The target is a glutathione S-transferase from Pseudomonadota.

Target sequence: MSTPTTPILFYYAPNACSLAAHIVLRETGLDFEPVRIDLATRRTEGGEDYAAIHAKGYVPALVLEDGRLLSENTALLDWLSQRTAPLRPTGDWARTRQLELLSFLSTQLHKPFVRLFFEEDAAQRRALVEELGGRFDWLTRQLGASQYLLDDRYGVADALLYVLLRWAMMLELPLAPALRAHGARIEARPASRAALAREGLEPVWAG

Starting nanobody, numbered sequentially along the chain: QVQLVESGGGLVQPGRSLRLSCAASGYIAKINPMAWYRQAPGKQRELVASITVKGRPDYADSVKGRFTISRDNGKNTVYLQMNSLKPEDTAVYYCNVMGFPYWGQGTQVTVSS

All structures and changes in binding described here were predicted by computation, and none was checked by experiment.

The first step, V53->L + K54->N in the binder's CDR2, gave a better predicted binder. Position 53 grazed the target's M170 both before and after. K54 had rested against the target's E202 and hydrogen-bonded to the backbone of its P203, whereas the shorter N54 only brushed E202. Other contacts also disappeared, including a hydrogen bond from the binder's T52 to E202, so the contacts did not explain the gain. Both swaps were carried forward into the parent, the best design so far.

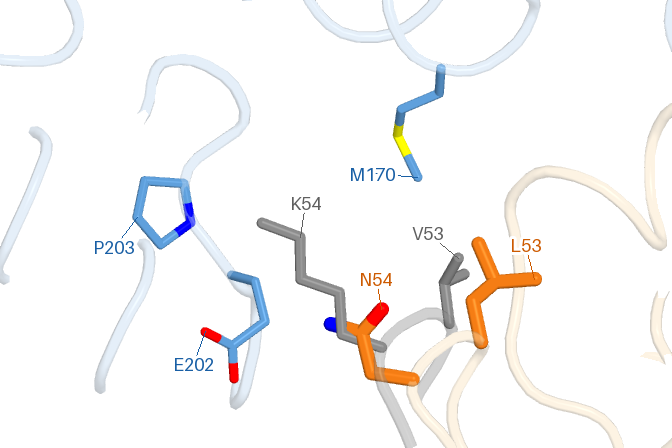
V53->L + K54->N near the target's M170, E202 and P203, with old side chains in gray, new ones in orange and target residues in blue. Each close-up shows one of several predicted models, with close polar atoms joined by dashes; the text follows the consensus of the predictions, so the two can differ.

With N32->R + M98->L, predicted binding was reduced. In CDR1, N32 had hydrogen-bonded to the target's N15, while arginine lay against neighboring A16 instead. In CDR3, a glancing contact with the target's R36 gave way to equally light ones with P14 and D38. The salt bridge from the binder's R56 to the target's E202 also vanished. Neither swap could be blamed alone, and both were dropped.

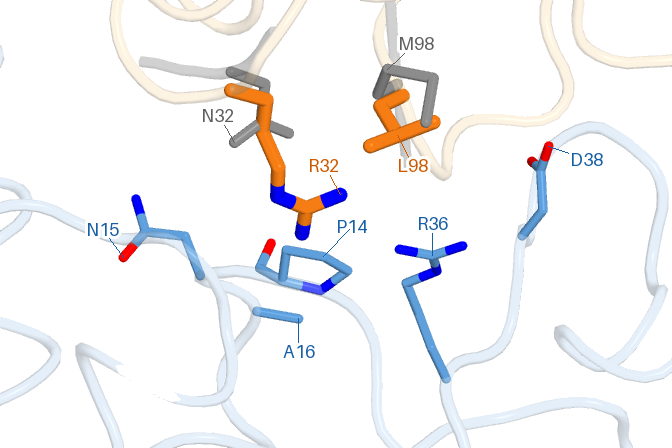
N32->R + M98->L beside the target's P14, N15, A16, R36 and D38.

I31->V in CDR1 came out behind in the prediction. Valine kept the backbone hydrogen bond to the target's N15 and still touched its F117, M170 and L171. With the same partners but one carbon fewer, it probably filled this hydrophobic patch less completely. The parent retained isoleucine.

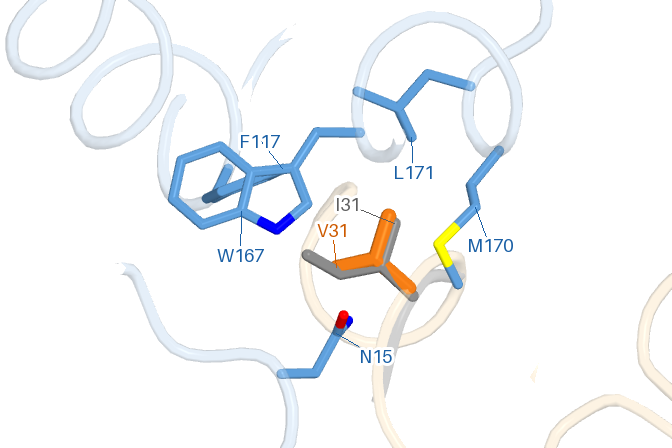
I31->V among the target's N15, F117, W167, M170 and L171.

I28->N, also in CDR1, was computed to be strongly unfavorable and was discarded. The backbone hydrogen bond to the target's F117 survived, but asparagine lost isoleucine's packing against F117 and F118. Nearby, the binder's Y27 lost its own backbone bond to F117, and S25 its hydrogen bond to the target's E120. A polar amide seemed a poor partner for these aromatic rings, and the disturbance apparently spread along the loop.

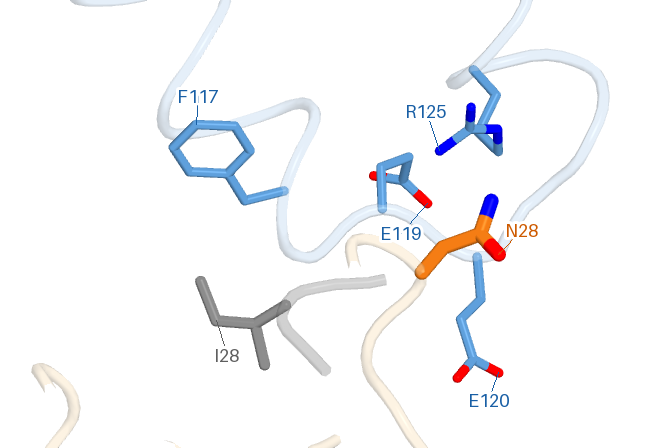
I28->N near the target's F117, E119, E120 and R125, with the old binder laid onto the new pose.

L53->F + N96->Y made a far poorer predicted binder. In the parent, L53 had lightly touched the target's M170, and N96, at the base of CDR3, its A40. The variant could not be placed reliably on the target, leaving no new contacts to interpret. Either ring might have been too bulky, and neither was kept.

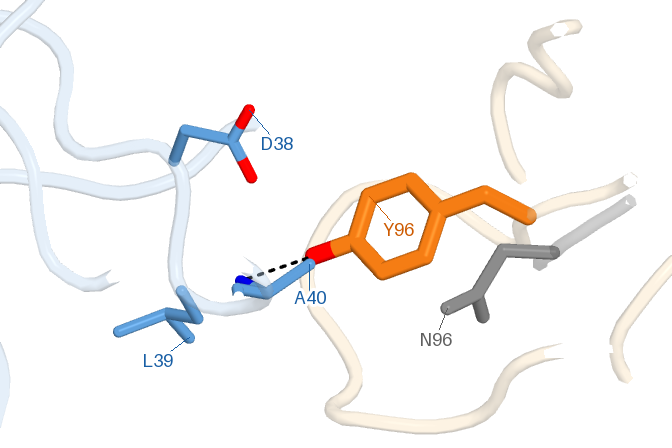
N96->Y beside the target's D38, L39 and A40.

Predicted binding was essentially unchanged by R56->H in CDR2. Arginine had formed a salt bridge with the target's E202 and a hydrogen bond to the backbone of its G200, whereas histidine made no lasting contact. Those bonds evidently added little overall, as often happens when charged groups are nearly as well satisfied by water. The parent stayed as it was.

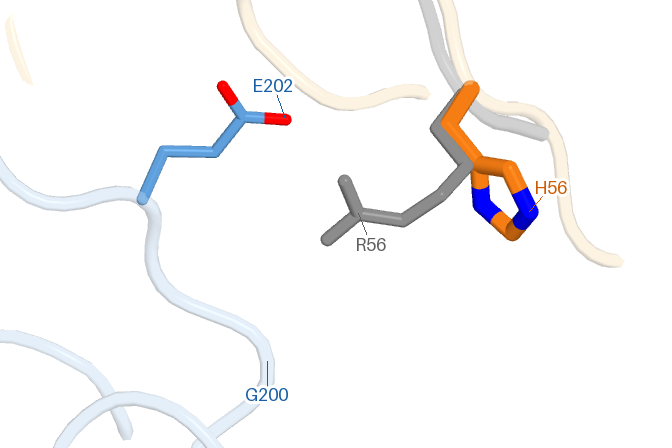
R56->H near the target's G200 and E202.

N96->Y + P101->I, both in CDR3, fell far behind in the prediction and was set aside. N96 had skimmed the target's A40 and P101 had leaned on its L39, but the variant had no dependable binding arrangement. Tyrosine 96 was common to both variants with this problem, which cast suspicion on it, although removing proline could also have altered the loop.

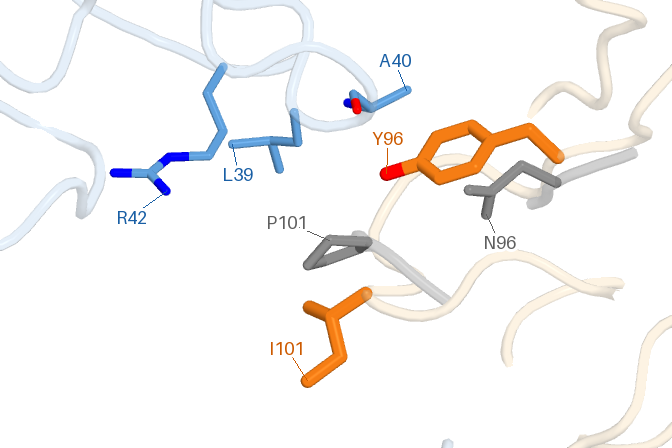
N96->Y + P101->I beside the target's L39, A40 and R42.

For I28->Y + N54->Y, predicted binding was sharply reduced. Y28 preserved the backbone bond to the target's F117 and the packing on F117 and F118, and Y54 met the target's E202 more fully than asparagine had. The only loss was a hydrogen bond from the backbone of the binder's R45 to the target's R43. These contacts hardly accounted for so large a drop, and the pair was rejected without revealing which tyrosine mattered.

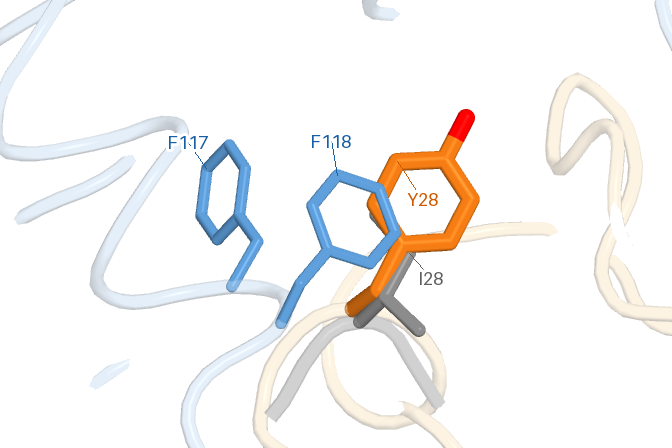
I28->Y against the target's F117 and F118.

R56->D + P101->A was computed to be unfavorable. Aspartate gave up arginine's bonds to the target's G200 and E202, while alanine only grazed the target's L39 and A40 where proline had packed against L39. Since histidine had shed the same bonds without a predicted cost, the cause more likely lay in a negative charge near E202, the loss of proline, or both. Neither swap was retained.

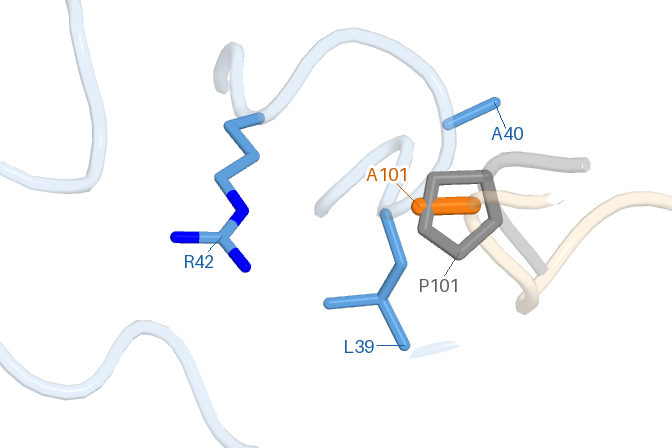
P101->A beside the target's L39, A40 and R42.

Y27->A + L53->N yielded a poorer predicted binder and was not adopted. In CDR1, Y27 had spread across the target's L116, F117, R125 and L171. Alanine held on to F117 alone, including the backbone bond, and the binder's K30 also lost touch with L171. Position 53 still just reached the target's M170. Removal of the broad aromatic surface was the likelier cause, though the step did not isolate it.

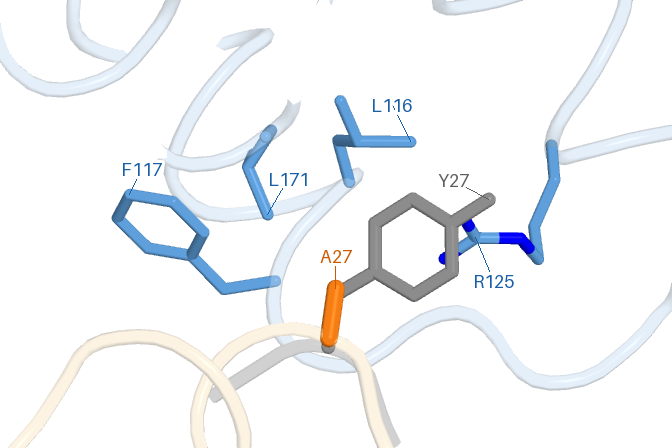
Y27->A among the target's L116, F117, R125 and L171.

I31->L greatly reduced predicted binding, so isoleucine stayed. The parent's residue had sat against the target's F117, M170 and L171, with its backbone bonded to N15, but the leucine variant found no trustworthy placement. Leucine matches isoleucine in size and branches one carbon farther out. Taken with the valine result, this suggested that the site selected for both volume and shape.

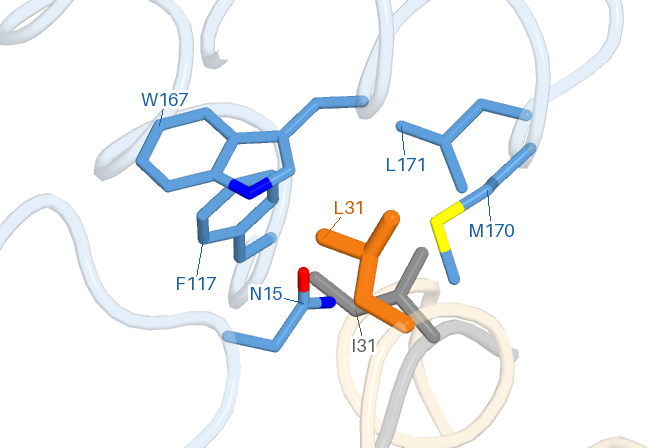
I31->L among the target's N15, F117, W167, M170 and L171.

L53->Y came out well behind in the prediction and was dropped. Tyrosine pressed on the target's M170 more than leucine had, and the binder's N54 gained packing on the target's E202, while the bond from the binder's R45 to the target's R43 was lost. The contacts gave no clear reason, but a large ring here may have shifted the binder's seating.

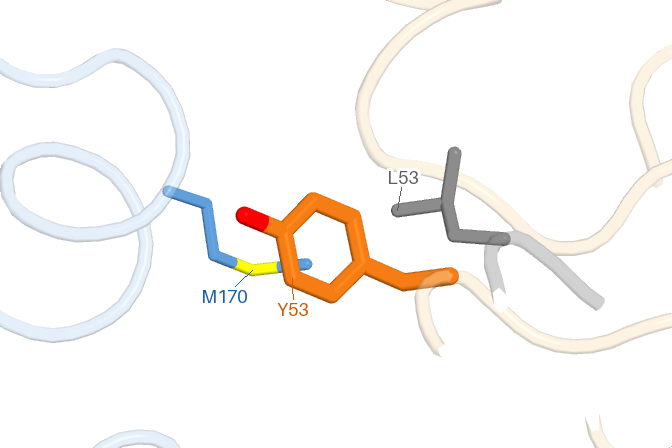
L53->Y next to the target's M170.

With N32->M + S50->M, predicted binding was improved. M32 traded the hydrogen bond to the target's N15 for packing on P14. In CDR2, M50 reached the target's R36, where serine had made no stable contact. The binder's I31, P33 and T52 also settled against the target's W167, P14 and G200, respectively, although R56 lost its bonds to G200 and E202. Flexible nonpolar side chains plausibly broadened the interface, but their separate contributions were unknown. Both entered the parent.

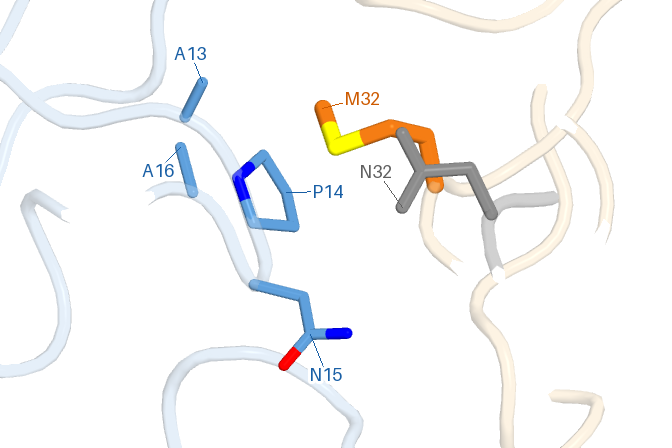
N32->M beside the target's A13, P14, N15 and A16.

L53->V, restoring the starting residue, came out ahead in the prediction. In this parent, leucine had lain against the target's N15 and L201, whereas valine packed on M170. The binder's N54 moved from the target's G200 to L201 and gained a hydrogen bond to the backbone of E202, and M32 shifted from the target's P14 to A16. The smaller side chain apparently let CDR2 sit more comfortably, and this design became the parent.

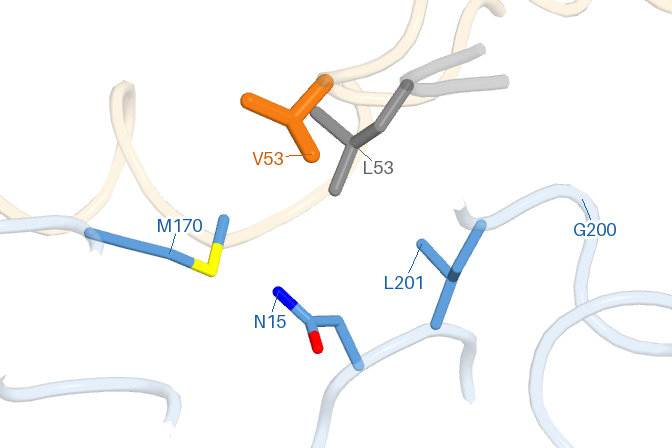
L53->V among the target's N15, M170, G200 and L201.

I28->V + G99->R left predicted binding about level. Valine kept isoleucine's backbone bond to the target's F117 and its packing on F117 and F118. In CDR3, arginine rested on the target's L39 and F118, which glycine had only skimmed, and the binder's M98 gained a backbone bond to L39. The swaps may have been individually neutral or may have offset each other, and the parent was kept.

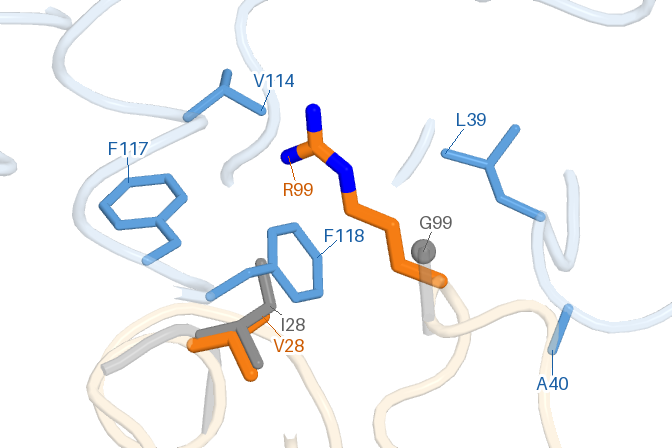
I28->V + G99->R near the target's L39, A40, V114, F117 and F118.

N96->Y on its own was computed to be highly unfavorable and was rejected. N96 by now fitted against the target's A40, and tyrosine again left the binder without a reliable placement, probably because the ring had no room. This swap alone could have accounted for both earlier pairs containing it, so those said little about F53 or I101.

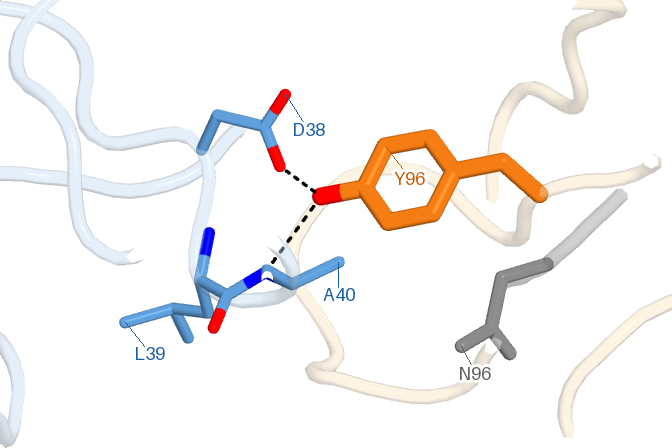
N96->Y next to the target's D38, L39 and A40.

G99->V made no appreciable difference to predicted binding. Valine packed on the target's L39, replacing glycine's faint contacts with L39, A40 and F118, and the binder's M98 formed backbone bonds to L39 and A40. As in the arginine variant, added contacts here brought no net computed benefit, and glycine remained.

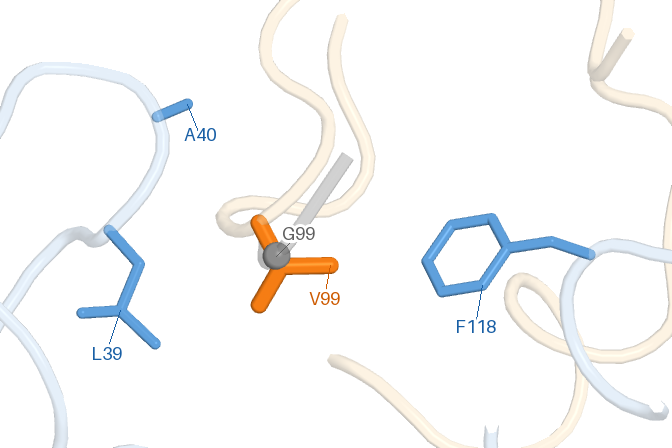
G99->V near the target's L39, A40 and F118.

The best design overall was the one produced by L53->V. It differed from the start by N32->M + S50->M + K54->N and was a far better predicted binder, with a confidently modelled interface.

Final sequence: QVQLVESGGGLVQPGRSLRLSCAASGYIAKIMPMAWYRQAPGKQRELVAMITVNGRPDYADSVKGRFTISRDNGKNTVYLQMNSLKPEDTAVYYCNVMGFPYWGQGTQVTVSS

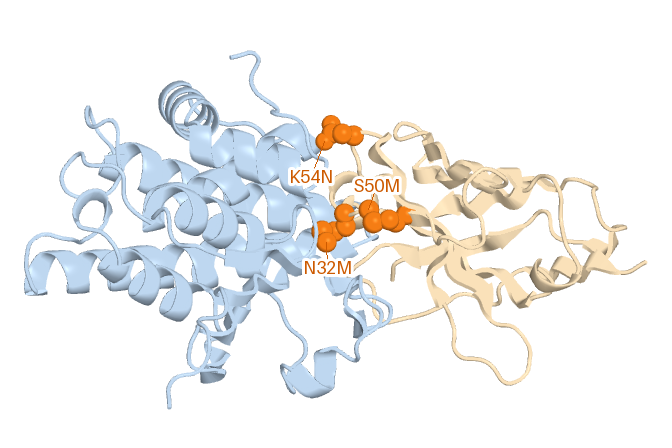
The whole final complex, with the target in pale blue, the binder in pale orange and side chains that differ from the start as orange spheres.

For this target, the predictions favored a closely fitted hydrophobic CDR1. The binder's Y27 and I28 clasped the target's F117 through backbone bonds and, with I31, covered a patch that included F118, W167, M170 and L171. The preferred side chains were a broad aromatic at 27, a branched aliphatic at 28 and specifically isoleucine at 31. Around that core, the predictions favored methionines at binder positions 32 and 50 as a pair, compact valine at 53, and asparagine at 54 against the target's L201 and E202. Positions 56 and 99 tolerated some change without predicted gain. The swaps to avoid were asparagine at 28, valine or leucine at 31, and tyrosine at 53 or 96.